Interviewer: The target is a peptidase inhibitor family I36 protein from Pseudonocardiaceae.

Target sequence: MSLRTKVSAAVVGAATIGGMLVAAPGAFADECWKQPNETRICTAYPGSGGELRLYTYPPASAGADYKMQGTDSLGRPVHLDRAKAGGWDGPLGGGNGSTAILSRQGTAWRACVNVGNNQYHCTVWA

Starting nanobody, numbered sequentially along the chain: QVQLVESGGGLVQPGRSLRLSCAASGYTLRHADVAWYRQAPGKQRELVASIVGGLSINYADSVKGRFTISRDNGKNTVYLQMNSLKPEDTAVYYCNVGLGRYWGQGTQVTVSS

A model of the two together, with the target as the first chain:
Amino acid sequence: MSLRTKVSAAVVGAATIGGMLVAAPGAFADECWKQPNETRICTAYPGSGGELRLYTYPPASAGADYKMQGTDSLGRPVHLDRAKAGGWDGPLGGGNGSTAILSRQGTAWRACVNVGNNQYHCTVWA
Amino acid sequence: QVQLVESGGGLVQPGRSLRLSCAASGYTLRHADVAWYRQAPGKQRELVASIVGGLSINYADSVKGRFTISRDNGKNTVYLQMNSLKPEDTAVYYCNVGLGRYWGQGTQVTVSS
Repeated sequence: MSLRTKVSAAVVGAATIGGMLVAAPGAFADECWKQPNETRICTAYPGSGGELRLYTYPPASAGADYKMQGTDSLGRPVHLDRAKAGGWDGPLGGGNGSTAILSRQGTAWRACVNVGNNQYHCTVWA
Repeated sequence: QVQLVESGGGLVQPGRSLRLSCAASGYTLRHADVAWYRQAPGKQRELVASIVGGLSINYADSVKGRFTISRDNGKNTVYLQMNSLKPEDTAVYYCNVGLGRYWGQGTQVTVSS
């Protein structure tokens, strides 16, 4: 049985953040922002404190893929999940405070943090 | 509670260097987004330099090649090394952590002959 707390999946389809109608923070379940260098960042606020972030890095060069990373400001175990038909792949790239940086492969991702007792808090899918 | 304390500002002549420091407590900078902003009198606060995630380091065009942002995770401190200072660099410099969430009090940098 999954102990993960899924942040609203309904936002995944609306998580096109780029120059599209960069909506006020309240248009998504979590706060998602685009940086001037095109890095997208979605933040979740676990009730136990800290900040959980999902980064989407723009391609380093023409033809390169986007890269994904998750971080937790309190240094807790954090991992990535990658969306697929009928579910997701994960946990991926886990580490304390930050995940590995993984290729996006054209699908939506989320970051999840273990907030204790194998209870997870996750960002939106983006 | 998160506290950010800037230091290292001052009055210097053009062409000289300064290093600003921002010591953080209550927040672990190793996994955080960090930035320096500045605000000159009568102007809007502007981004100077940032480290975002594990891959993104950004500089305002006006400071590229002269300023370097860095972080010492062992001291939980972020730095701004400012070389070849110009009068137009005169401003209050603010440390920012958490993409706008936490701000220091600011430190004044004045570049004047």

Designer: All structures and effects on binding here are computed predictions, presumably reasonable guesses, and none is measured.

Interviewer: Does G54S/L99I strengthen the binder's hold on the target?

Designer: Yes, predicted binding strengthens. In CDR2, S54 keeps the glycine's backbone hydrogen bonds to target Y57 and Q69 and adds a side-chain bond to Q69. In CDR3, I99 touches target I41 and R53 as leucine does, and also reaches R4. Either substitution could be responsible, and both enter the template, the best design so far.

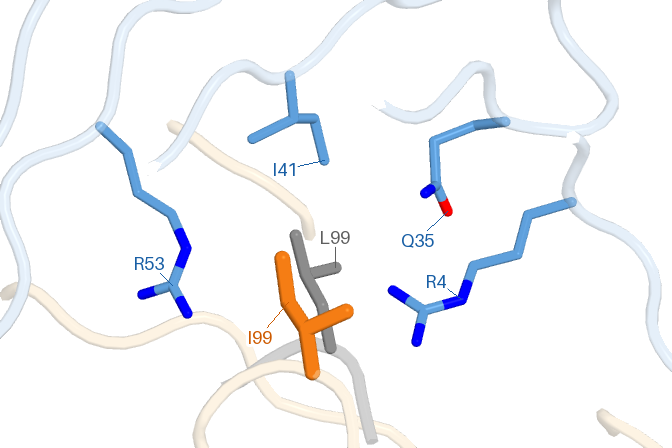
L99I beside target R4, Q35, I41 and R53, with the old side chain gray, the new one orange and the target's residues blue. Throughout, dashed lines are the polar contacts of just the one model drawn; the text counts only contacts that most of the models share.

Interviewer: Is S56H/I99W bad news for binding?

Designer: Yes, very bad in the prediction, which finds no reliable binding arrangement. The template's S56 hydrogen-bonds to target N37 and T39 and rests against T39 and Y57. Histidine may be too bulky there, as may tryptophan in place of I99.

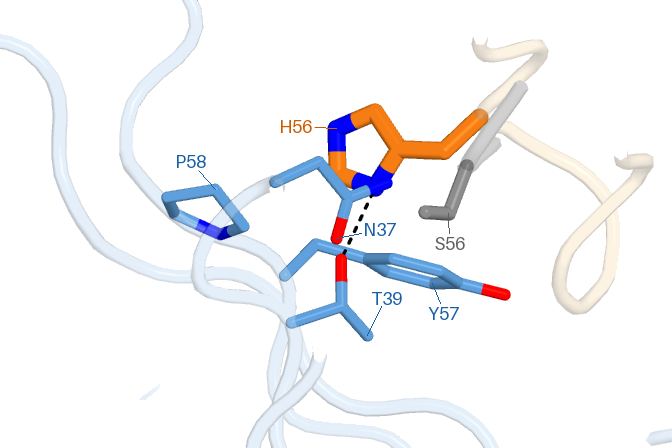
S56H beside target N37, T39, Y57 and P58.

Interviewer: Which way does S56G/G98I shift affinity?

Designer: Downward, and steeply, in the prediction. Glycine removes the hydroxyl that bonds to target N37 and T39, while isoleucine puts a branched, nonpolar group where the binder's backbone meets target R53. The complex is too uncertain to tell which matters more.

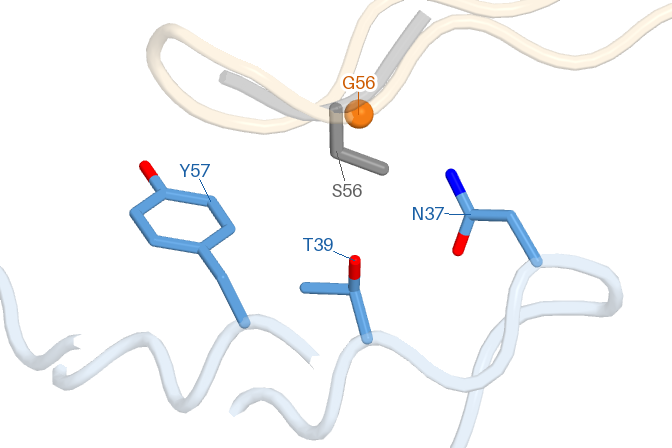
S56G beside target N37, T39 and Y57.

Interviewer: Does N58Y/G98Q tighten the hold?

Designer: Yes, modelled binding improves. In CDR2, Y58 extends asparagine's contact with target N37 to P36, and aromatic rings often sit well against proline. Q98 keeps the backbone bond to target R53, lies against that residue, and adds side-chain hydrogen bonds to E51 and R53. The binder's framework joins in too, with Y37 and W103 touching target L3, and L47 touching target P36. The template takes both substitutions.

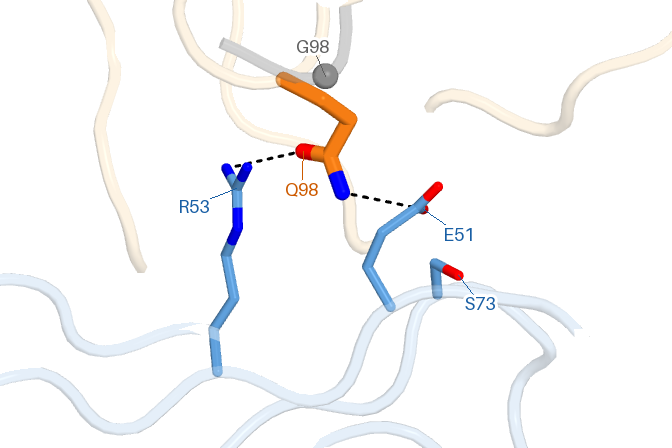
G98Q beside target E51, R53 and S73.

Interviewer: Is D33Y/G53D bad for binding?

Designer: Yes, the predicted loss is large, with no trustworthy pose. The binder's D33, in CDR1, forms a salt bridge with target R53 and a hydrogen bond with Y55, and tyrosine gives up the charge. Binder G53 only grazes target Y55, Y57 and Q69, but may leave little room for an aspartate.

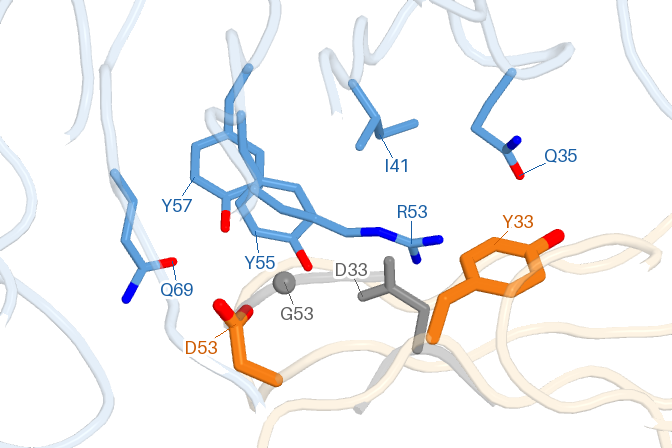
D33Y/G53D overlaid on the template's pose, near target R53, Y55, Y57 and Q69.

Interviewer: Predict the direction of affinity for Y58N/I99L.

Designer: Downward; it likely drops a long way, and the binder shifts position. N58 still touches target N37 but loses P36, as does binder L47. L99 keeps target R4 and R53 but loses I41. Binder Q98 also loses its backbone bond to target R53, and binder Y27 stops resting on target E51. Undoing these earlier substitutions together seems to unsettle the wider interface.

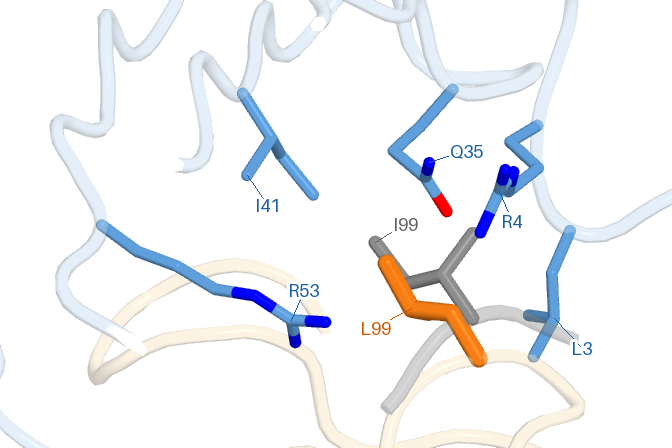
I99L beside target L3, R4, I41 and R53.

Interviewer: Does S54L/Y58N strengthen binding?

Designer: No, predicted binding is much weaker, and the binder has no convincing placement. Leucine cannot make serine's side-chain bond to target Q69, and asparagine lacks the ring that covers target P36. CDR2 probably loses support in both places.

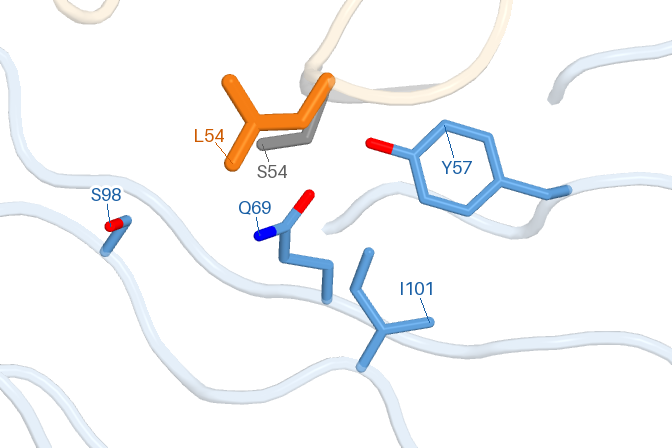
S54L beside target Y57, Q69, S98 and I101.

Interviewer: Is D33L/S54R bad news?

Designer: Yes, computed binding falls sharply, leaving no dependable complex. Leucine is close to aspartate in size but cannot pair with target R53 or hydrogen-bond to Y55. Arginine, meanwhile, may crowd the spot where the small S54 meets target Y57 and Q69.

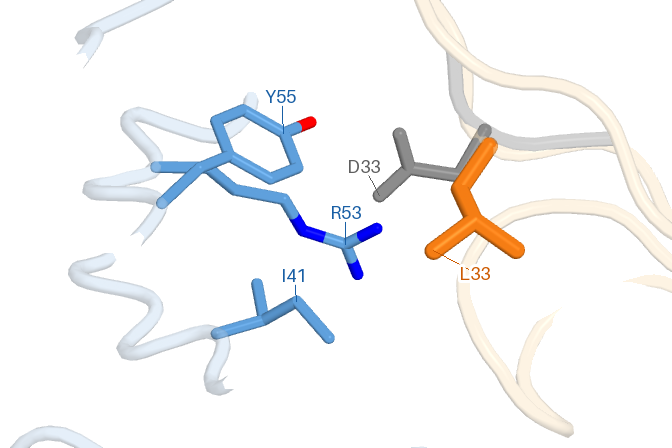
D33L overlaid on the template's pose, near target I41, R53 and Y55.

Interviewer: Where does Y27S/G53V send affinity?

Designer: Downward; a large drop is expected, with the pose unresolved. The binder's Y27, in CDR1, lies against target E51 and hydrogen-bonds to it, a reach serine probably lacks. Valine at binder position 53 could also strain the CDR2 loop, since glycine allows backbone shapes that branched residues resist.

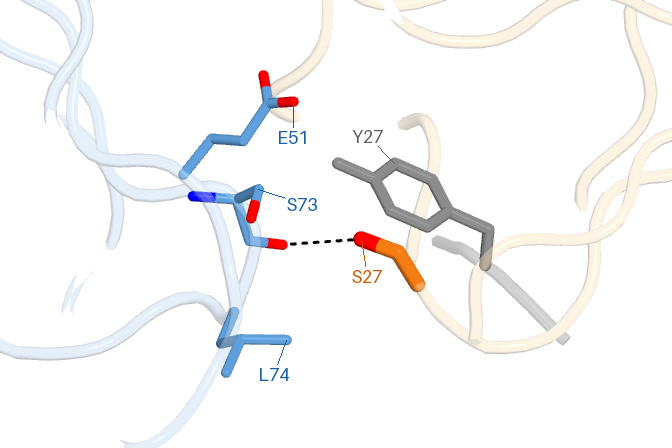
Y27S beside target E51, S73 and L74.

Interviewer: Does Y58N/R101F improve the hold?

Designer: No, it is predicted to weaken greatly, and no clear pose emerges. The binder's R101, in CDR3, contacts target Y45 and forms a salt bridge with E51. Phenylalanine might lie against the tyrosine but cannot supply the charge, and the binder also gives up its ring at 58.

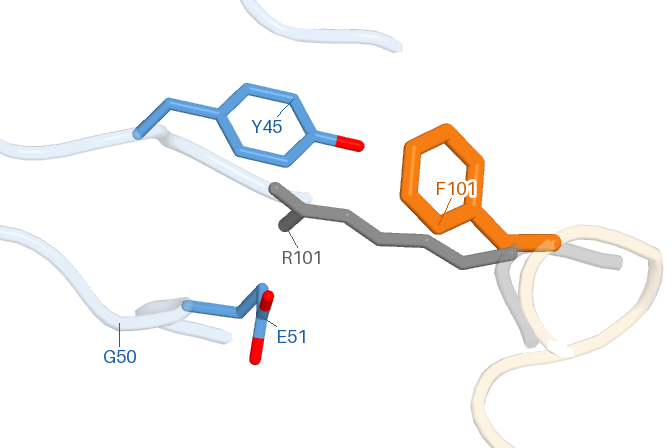
R101F overlaid on the template's pose, near target Y45, G50 and E51.

Interviewer: Is H31F/L55I bad for binding?

Designer: No, it's very good news in the prediction. In CDR1, H31 touches only target G97, whereas F31 spreads across G75, G97 and S98. Glycines leave the backbone exposed, which plausibly suits a flat, nonpolar ring. In CDR2, I55 keeps leucine's contacts with target Y57 and I101. Binder I99 draws away from target I41 and R53, so those contacts appear dispensable here. The new contacts belong to F31, but I55 may contribute too, and both join the template.

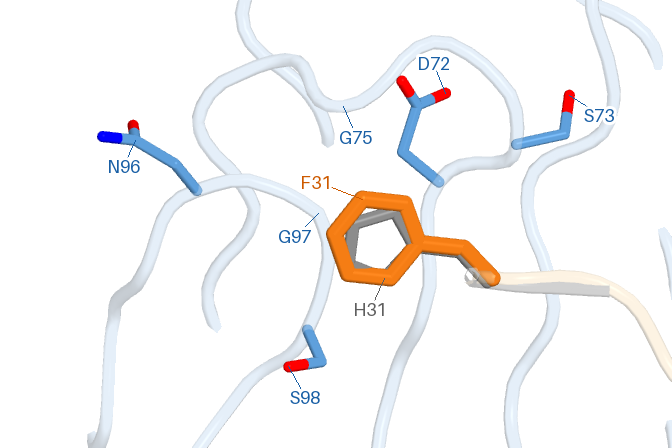
H31F beside target G75, N96, G97 and S98.

Interviewer: Predict how S54L/I55L moves affinity.

Designer: Downward; it likely falls a great deal. L54 keeps the backbone bonds to target Y57 and Q69, but its side chain only leans on Q69 where serine hydrogen-bonds. L55 touches the same target residues as isoleucine. Farther off, binder R101 loses target Y45, and binder Y102 loses a hydrogen bond to target E51. The small local changes don't fully explain so large a fall.

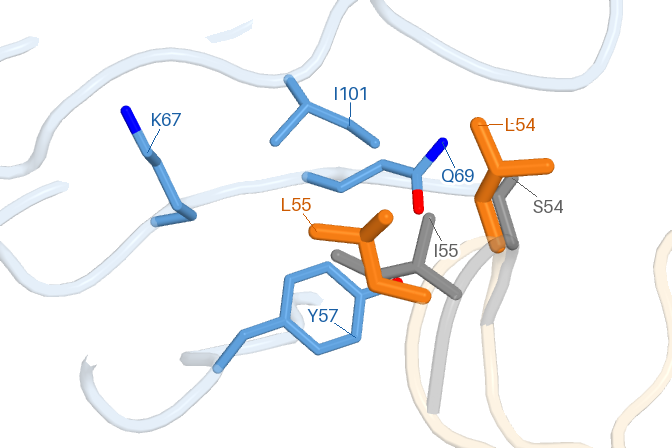
S54L/I55L beside target Y57, K67, Q69 and I101.

Interviewer: Does I55V/S56K strengthen binding?

Designer: No, modelled binding is far weaker, without a credible pose. Valine offers less surface to target Y57 and I101, and lysine is long and charged where serine fits against target N37 and T39. Each replacement of S56 has fared badly, though always alongside another substitution.

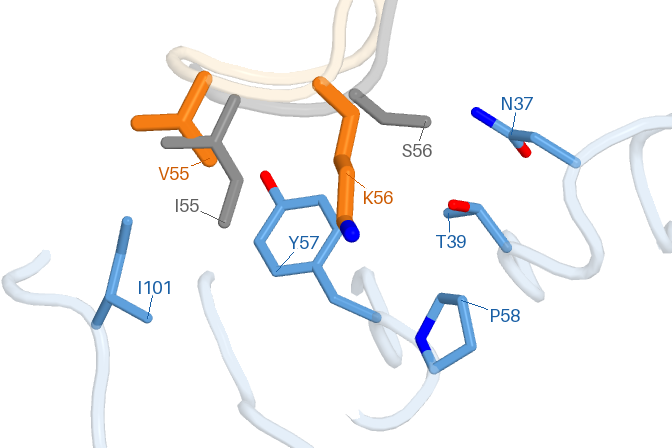
I55V/S56K beside target N37, T39, Y57 and I101.

Interviewer: Is D33L/R101H bad news?

Designer: Yes, severely so in the prediction, and the arrangement is uncertain. Leucine removes the salt bridge to target R53. Histidine, shorter than arginine and mostly neutral, is unlikely to preserve the one to target E51.

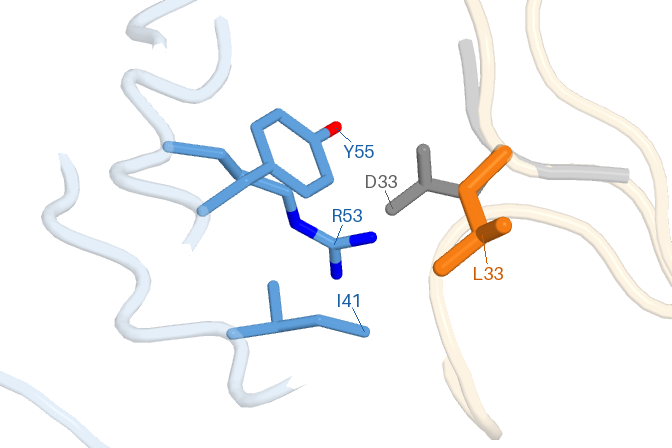
D33L overlaid on the template's pose, near target I41, R53 and Y55.

Interviewer: Which direction does D33F/R101D take affinity?

Designer: Downward; a steep drop is likely, again with no reliable placement. Phenylalanine offers target R53 no negative charge and target Y55 no comparable hydrogen bond. Aspartate at binder position 101 would face target E51, presumably turning attraction into repulsion.

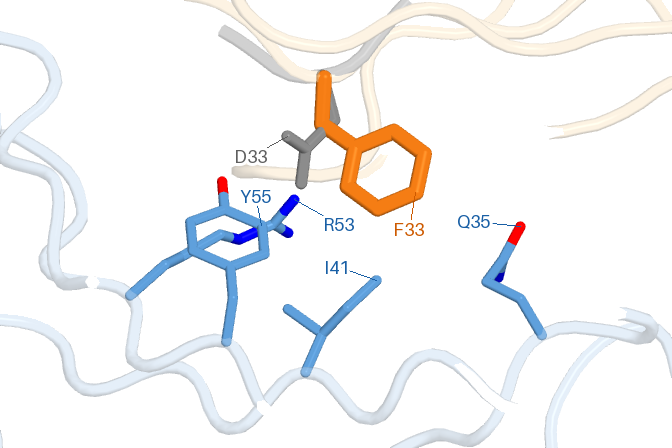
D33F overlaid on the template's pose, near target Q35, I41, R53 and Y55.

Interviewer: Does F31Y/Y58N firm up the hold?

Designer: No, predicted binding is much weaker. Y31 keeps the ring's contacts and adds a hydrogen bond to the backbone of target N96, and binder I99 gains target W33. But N58 and binder L47 lose target P36, while binder Y27 and R101 stop resting on target E51 and Y45, respectively. Every candidate with Y58N falls sharply, so I suspect that substitution, although it is never tested alone.

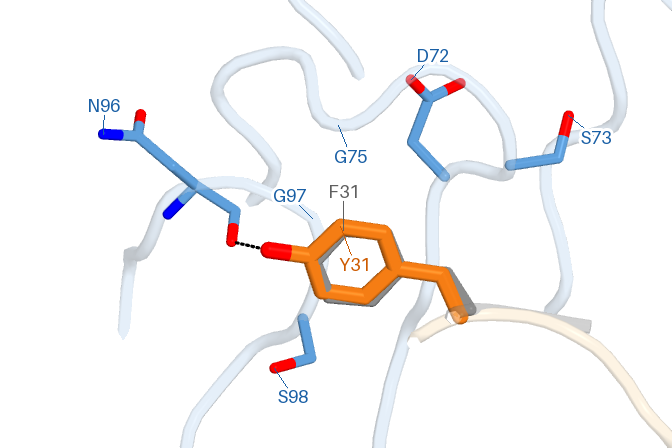
F31Y beside target G75, N96, G97 and S98.

Interviewer: Is I55A/I99P bad for binding?

Designer: Yes, the computed loss is large, and the pose is in doubt. Alanine removes most of the side chain that meets target Y57 and I101. The template's I99 now only brushes the target, but proline could distort CDR3 next to Q98.

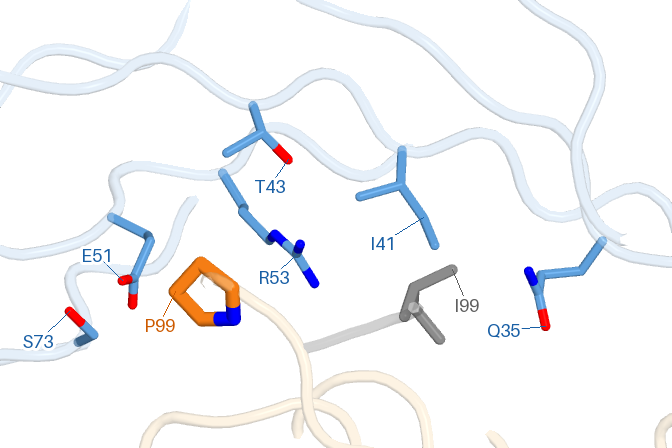
I99P overlaid on the template's pose, near target Q35, I41, E51 and R53.

Interviewer: Which design comes out best overall?

Designer: The template carrying H31F/G54S/L55I/N58Y/G98Q/L99I. It is predicted to bind far better than the starting nanobody, with a confidently modelled interface.

Its sequence is: QVQLVESGGGLVQPGRSLRLSCAASGYTLRFADVAWYRQAPGKQRELVASIVGSISIYYADSVKGRFTISRDNGKNTVYLQMNSLKPEDTAVYYCNVQIGRYWGQGTQVTVSS

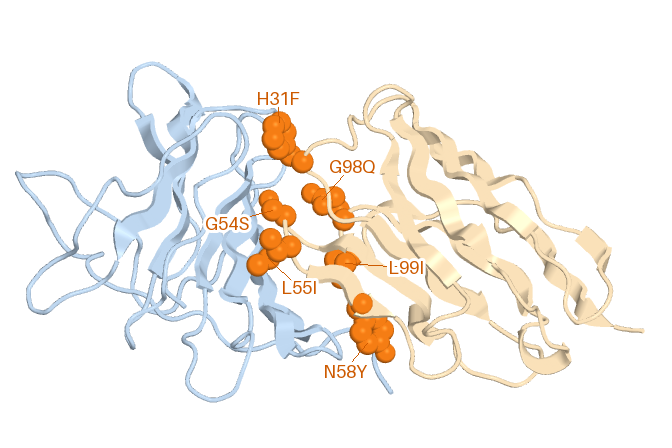
The whole final complex, with the target pale blue, the binder pale orange and the side chains that differ from the start as orange spheres.

Interviewer: What does this target want from a binder?

Designer: The predictions favor complementary charges: binder D33 against target R53, and binder R101 against target E51. Hydrogen-bonding side chains surround them, with binder Q98 reaching both target residues, and binder Y27 and Y102 reaching E51.

They also favor rings on the target's loops, with binder F31 over G75, G97 and S98, and binder Y58 on P36 and N37. Along the target's strands, CDR2 does best with small polar serines at 54 and 56 and nonpolar V52 and I55. The framework adds contacts with target M1, L3 and P36.

The changes to avoid are removing either charge, shrinking binder positions 27, 55 or 58, enlarging 53, putting bulky residues at 54 or 56, stripping the hydroxyl from 56, and placing tryptophan or proline at 99. Because substitutions always come in pairs here, each of these preferences is an inference.